Side-chain replacements in a minibinder against a HigA antidote protein

The target is an addiction module antidote protein of the HigA family, from Betaproteobacteria.

Target sequence: MNRMHNPPHPGTVLAEWLEGVDDMTITAFAAHIGVTRATLSRILNGHSSITPDIAIRLEDALGASREMWSGMQMAHDLWLAAQKPRPRIKRLIRRTVEDAAA

Starting binder sequence: MSEKEKIKAKARKFGEKKLPEYGKVKYVFMLTLDDKTTLLFIFQDENKEFKFYNMPLEEFKKEQ

Predicted starting complex, target first:
């Protein structure tokens, strides 16, 4: 997973995808994947995450893999979290393994 | 073919030629991001891992 600057919430990608599906409403798509309209609406506007359960439902319905949906959500969440200040955390050293991977 | 579809087709070729280190272009989307039209590229590399790249549409057009 690469570190993109300002990755979009995956709900924006989903909204764009659904605009390409003929005669698809938020209500109809929510019913199709077995969630409430309110749940889907929160995802589409970026107020709720695409959970792993939702990512699986989206793969079944749309074909784009659960790994794509979940990966995009993680990228978005990590970027937002990285914008917040936190104290410096010292790296701990494991006794059993020198870092041989490089 | 619509103007949006023409732009996406050109963007796919751009991703294939200029960003080969990201892998194969799986999808291209046009989104609004911070009030700017933005191209989002979704690549899948040889390890099946997804990589993402975005750029403003205005910058893309300057390179065409």
């Amino acid at each position: 997973m690469n570190r993109m600057h300002n990755p979009p919430h995956p709900g924006t990608v989903l909204a764009e995808w659904l605009e390409g599906v003929d005669d698809m409403t938020i209500t109809a798509f929510a019913a199709h994947i077995g969630v409430t309209r309110a749940t889907l609406s929160r995802i589409l506007n970026g107020h709720s995450s695409i959970t792993p359960d939702i990512a699986i439902r989206l793969e079944d319905a749309l074909g784009a893999s659960r790994e794509m949906w979940s990966g995009m959500q993680m990228a978005h969440d990590l970027w937002l979290a990285a914008q917040k200040p936190r104290p410096r955390i010292k790296r701990l050293i494991r006794r059993t393994v020198e870092d041989a991977a490089a | 073919m619509s103007e949006k579809e023409k732009i996406k087709a050109k963007a796919r070729k751009f991703g294939e030629k200029k960003l080969p280190e990201y892998g194969k272009v799986k999808y291209v989307f046009m989104l609004t991001l911070d009030d700017k039209t933005t191209l989002l590229f979704i690549f899948q590399d040889e390890n099946k891992e997804f990589k993402f790249y975005n750029m403003p549409l205005e910058e893309f057009k300057k390179e065409q």

Every structure and outcome here is a computed prediction, and none has been confirmed by experiment.

The first trial makes two replacements in the starting binder's first strand, Y27->M and L31->F. The binder bearing them is predicted to stick to the target worse than the starting design. Y27 rests against target W17, A64 and M68, whereas methionine keeps only W17. Phenylalanine at 31 retains target P8 but trades V13 and E16 for T12. Either loss of coverage could be responsible, and the starting design remains the current lead.

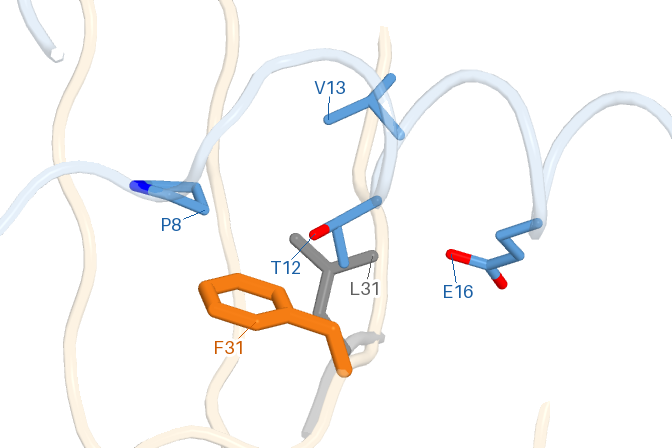
L31->F beside target P8, T12, V13 and E16, with the old side chain gray, the new one orange and target residues blue. The close-ups each come from a single predicted structure, whose polar contacts are dashed; the discussion ignores those that don't recur across predictions.

Trial 2 combines K48->G and N54->Q in the third strand. The pair makes the binder stick far less tightly in the prediction. K48 has no lasting target contact, while N54 lies against target M4 and hydrogen-bonds to the backbone of target H5. The variant cannot be placed reliably on the target, so its contacts cannot single out either replacement.

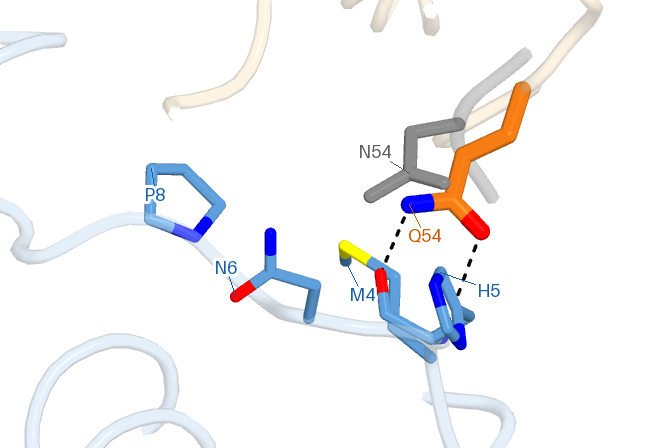
N54->Q with target M4, H5, N6 and P8.

Trial 3 evaluates L33->K in the first strand with I42->Q in the second, and the computed verdict is strongly unfavorable. Lysine gives up leucine's packing against target N6 and P8. Isoleucine sits against target M68 and M72, but glutamine only grazes M68. A polar amide may suit these methionines poorly, although its effect is not isolated.

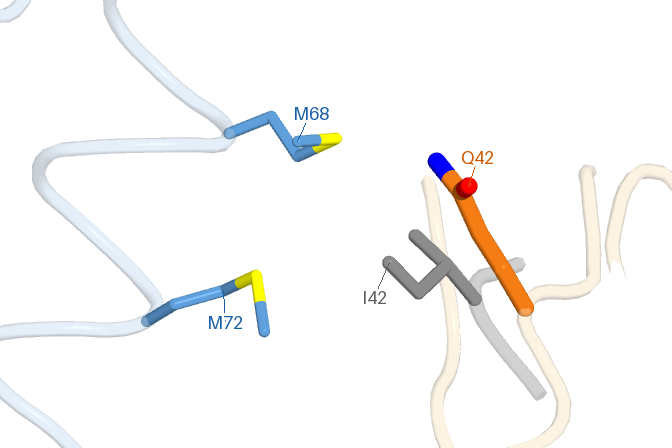
I42->Q with target M68 and M72.

Trial 4 makes F50->Y in the third strand. The resulting binder is expected to stick about as well as the current lead. Tyrosine preserves the ring's packing against target E67 and M68 and adds a hydrogen bond to target S65. That bond may merely repay the cost of taking the hydroxyl out of water, and F50 stays.

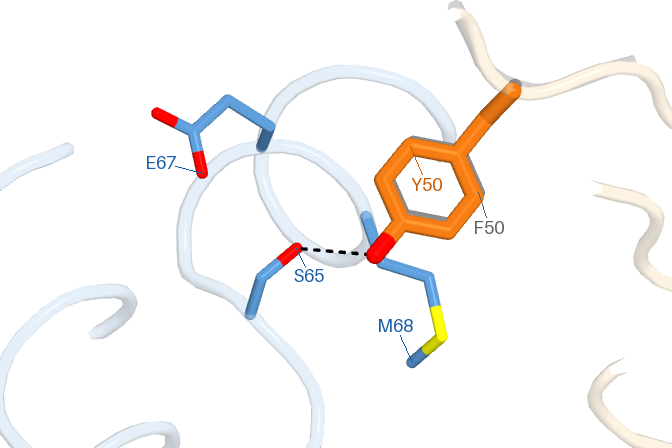
F50->Y with target S65, E67 and M68.

Trial 5 introduces F29->R in the first strand. Put simply, it makes predicted binding much weaker. F29 lies across target V13, E16 and W17, and with arginine no dependable bound arrangement emerges. Although arginine could in principle pair with the glutamate, this patch appears to need a hydrophobic partner.

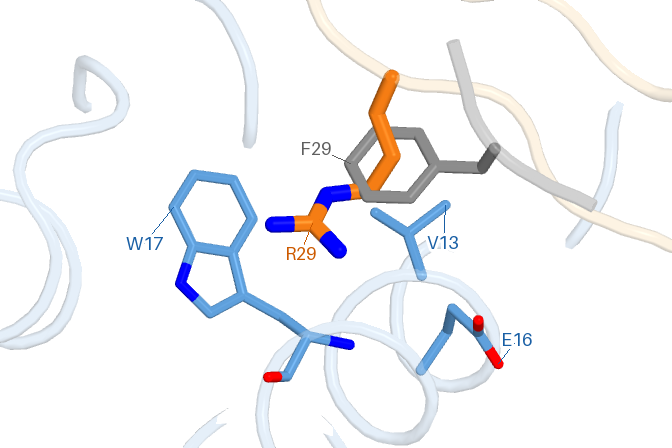
F29->R laid onto the earlier design's pose, with target V13, E16 and W17.

Trial 6 evaluates N54->Q alone, and the predicted effect on binding is favorable. Glutamine, longer by a methylene, keeps the contact with target M4 and hydrogen-bonds to the target backbone at N6 as well as H5. The extra reach plausibly fits this loop better. Elsewhere, binder K4 gains a salt bridge to target E19, and the backbone of binder M30 bonds to target E16, although some contacts go, including the bond from binder D34 to target N6. This variant becomes the current lead. It also suggests that K48->G, alone or in combination, caused the setback in trial 2.

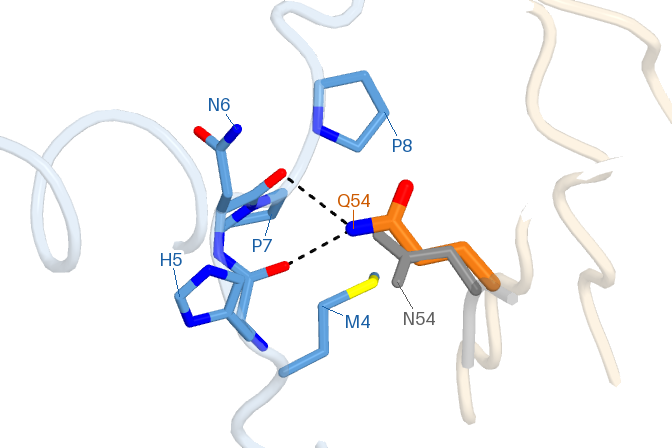
N54->Q with target M4, H5, N6, P7 and P8.

Trial 7 makes L40->F in the second strand. The binder bearing it is predicted to stick far worse than the current lead. L40 nestles against target M4, whereas the variant has no trustworthy placement. The larger, rigid ring may not fit the space that leucine occupies.

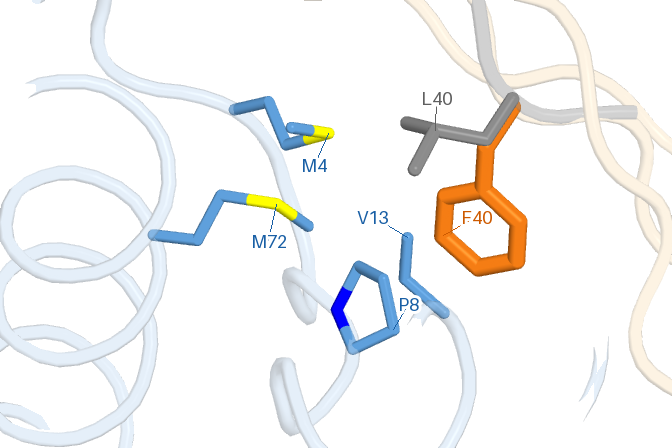
L40->F laid onto the earlier design's pose, with target M4, P8, V13 and M72.

In trial 8, F52->K in the third strand makes the modelled binder hold much less tightly. F52 contacts target M1, M4 and M72 and forms a backbone hydrogen bond with target N2. Lysine keeps only the contacts with M4 and M72. Methionines pack well against aromatic faces, and a slender, charged side chain is probably a poor substitute.

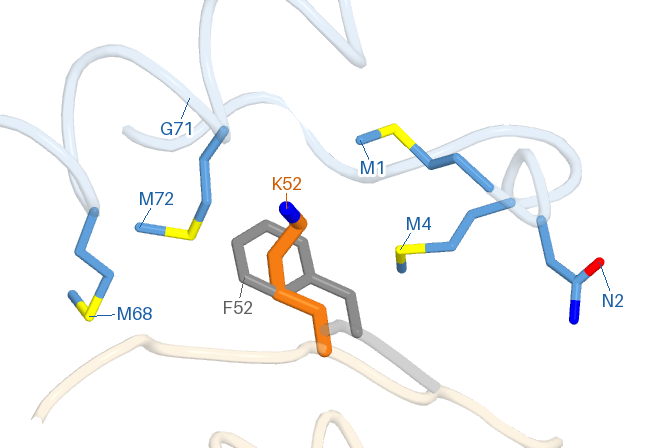
F52->K with target M1, N2, M4, M68, G71 and M72.

Trial 9 tests K4->N in the first helix together with F50->W, and the computed call is unfavorable. Tryptophan retains target E67 and M68 and adds a hydrogen bond to target S65. Asparagine loses lysine's salt bridges to target E16 and E19, and binder M30 loses its backbone bond to that same E16. The missing charge pairing is a plausible cause, though the bulkier ring could contribute.

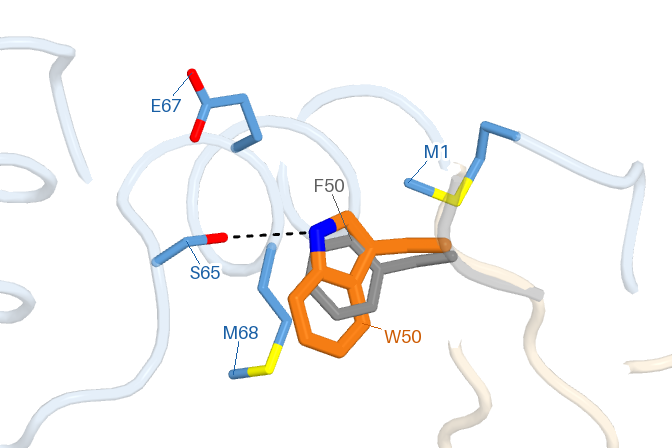
F50->W with target M1, S65, E67 and M68.

With Y27->H in trial 10, the binder is expected to stick roughly as well as the current lead. Histidine stays against target W17 while giving up tyrosine's contacts with target A64 and M68, so those seem dispensable. Methionine lost the same contacts in trial 1, which hints that L31->F mattered there. Y27 is retained.

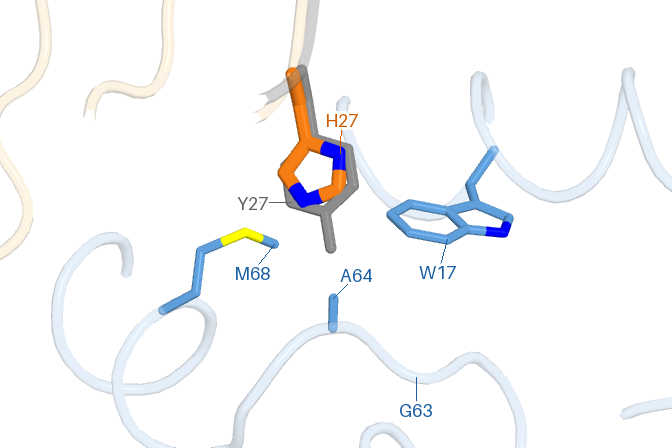
Y27->H with target W17, G63, A64 and M68.

Trial 11 makes L40->I, which greatly loosens the predicted hold on the target. Leucine touches target M4, but its isomer leaves the binder without a reliable docking position. Isoleucine branches closer to the backbone. Taken with the phenylalanine result, this suggests that the site needs leucine's shape and that hydrophobicity alone is insufficient.

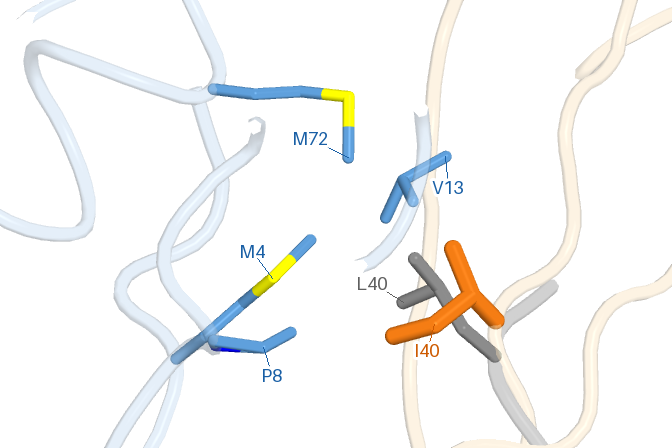
L40->I with target M4, P8, V13 and M72.

Trial 12 evaluates F29->I with F52->V, and the prediction is strongly unfavorable. The original rings cover separate target patches, V13, E16 and W17 for F29, and M1, M4 and M72 for F52. With smaller, branched side chains at both, no convincing complex forms. Lost packing surface is a likely reason, but the share of each replacement is unknown.

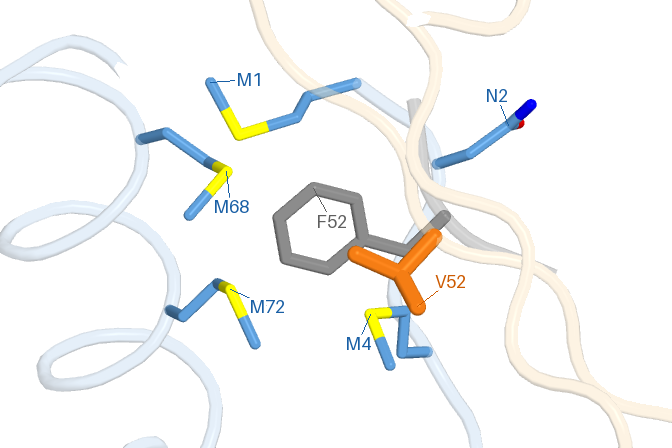
F52->V with target M1, N2, M4, M68 and M72.

Trial 13 pairs M30->N in the first strand with K51->Y in the third. This binder is predicted to stick far worse than the current lead. The backbone hydrogen bond from M30 to target E16 dwindles to a glancing contact, and tyrosine loses lysine's light touch on target N2. Asparagine has the same backbone atoms, so any effect on that bond is presumably indirect, perhaps through a less stable strand.

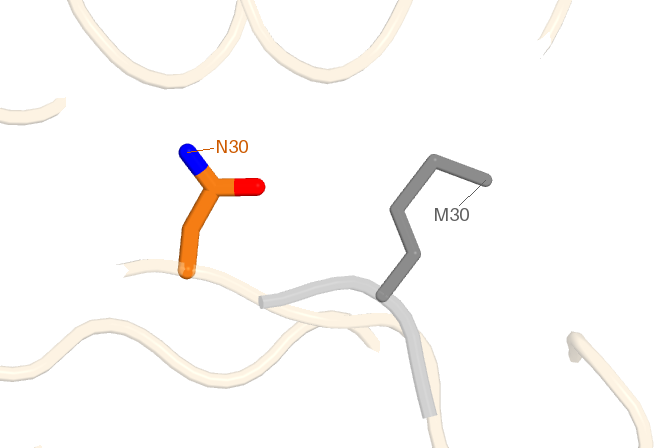
M30->N with the old binder laid onto the new pose and no target residue close enough to draw.

Trial 14 combines L33->Q and I42->V. Together they make the binder stick more tightly in the prediction. Glutamine gives up leucine's contact with target P8, while valine rests against target M68 just as isoleucine does. These contacts do not explain the gain, and neither replacement can take sole credit. Unlike trial 3, this pair keeps position 42 hydrophobic and position 33 uncharged. Both replacements join N54->Q in the current lead.

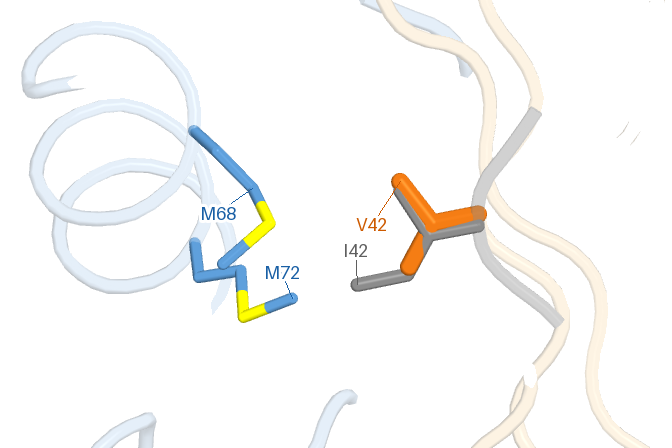
I42->V with target M68 and M72.

Trial 15 assesses F29->H with F50->Y, and the computed effect on binding is unfavorable. Histidine keeps target V13 and W17 but exchanges packing against target E16 for a hydrogen bond. Tyrosine again adds a bond to target S65. Since F50->Y was neutral in an earlier background, suspicion falls on the smaller, more polar ring at 29.

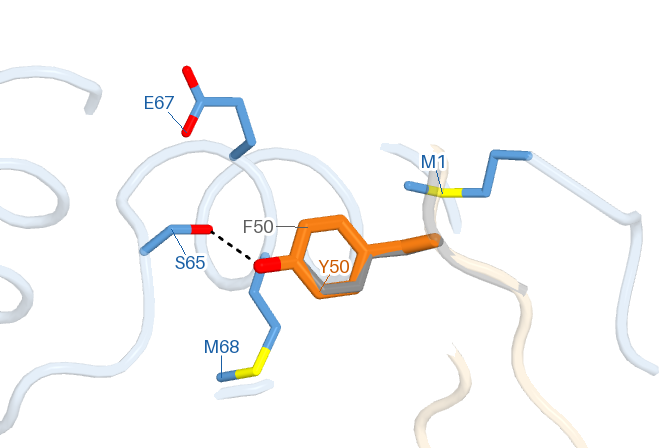
F50->Y with target M1, S65, E67 and M68.

Trial 16 makes T32->I in the first strand. The binder bearing it is expected to stick much worse than the current lead. Neither side chain steadily touches the target, yet the binder shifts. Its Q33 and D35 gain hydrogen bonds to target N6, while its K4 loses the salt bridges to target E16 and E19 and its Y27 leaves target W17. A position outside the interface can apparently influence how the whole binder sits.

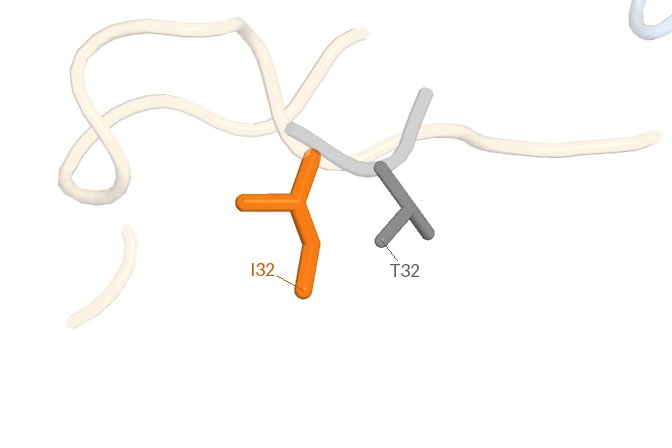
T32->I, with no target residue near enough to draw.

In trial 17, F29->I alone makes the modelled binder stick less tightly. Isoleucine still meets target V13, E16 and W17, but the surrounding polar contacts suffer. Binder K4 loses its salt bridge to target E19, and target E16 loses both a salt bridge from binder K8 and the backbone bond from binder M30. New packing against target S65 and G71 does not compensate. Phenylalanine's flat ring may help seat this part of the interface.

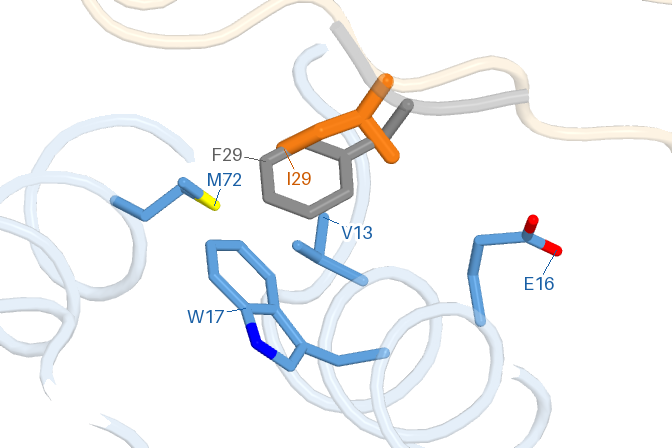
F29->I with target V13, E16, W17 and M72.

Trial 18 evaluates E5->Q in the first helix, and the predicted call is neutral. Neither glutamate nor glutamine makes a lasting target contact, so the charge here seems to matter little. The replacement is not carried forward.

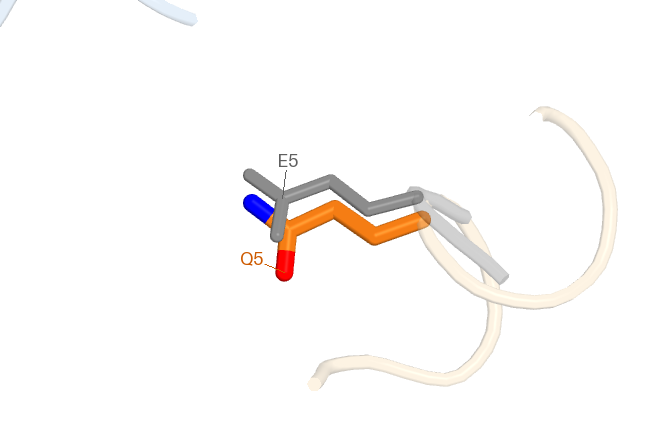
E5->Q, with no target residue close enough to show.

The best design overall comes from trial 14 and carries L33->Q, I42->V and N54->Q. It is predicted to bind far better than the starting design, and its interface is modelled with confidence.

Final binder sequence: MSEKEKIKAKARKFGEKKLPEYGKVKYVFMLTQDDKTTLLFVFQDENKEFKFYQMPLEEFKKEQ

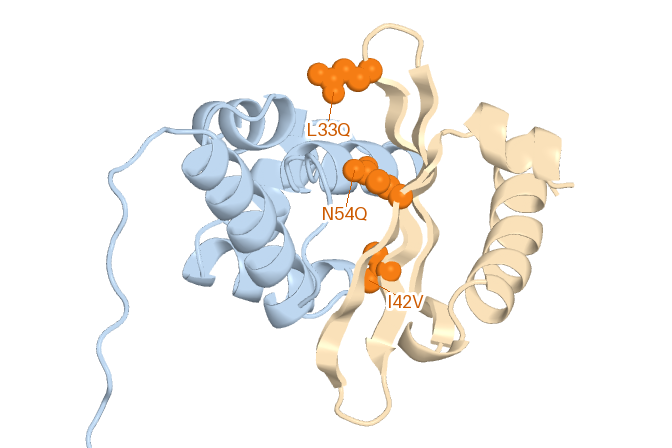
The whole final complex, with the target pale blue, the binder pale orange and side chains that differ from the start as orange spheres.

For this target, the predictions favor a hydrophobic sheet face bordered by well-placed polar groups. On the binder, they favor phenylalanine at 29 against target V13, E16 and W17, phenylalanine at 52 among target M1, M4 and M72, and leucine at 40 against target M4. Glutamine is preferred to asparagine at 54, where it reaches the backbone of target H5 and N6. Evidence from paired replacements, which is less certain, supports leucine at 31, a small hydrophobic residue at 42 against target M68 together with glutamine at 33, and lysine at 4 facing target E16 and E19. Binder position 27 tolerates histidine and position 50 tolerates tyrosine.

The predictions argue against charged or smaller side chains at binder positions 29 and 52, a different shape at 40, and sacrificing packing or salt bridges for an extra hydrogen bond. They also call for care at binder positions 30, 32, 48 and 51, where side chains with little or no target contact may still support the fit.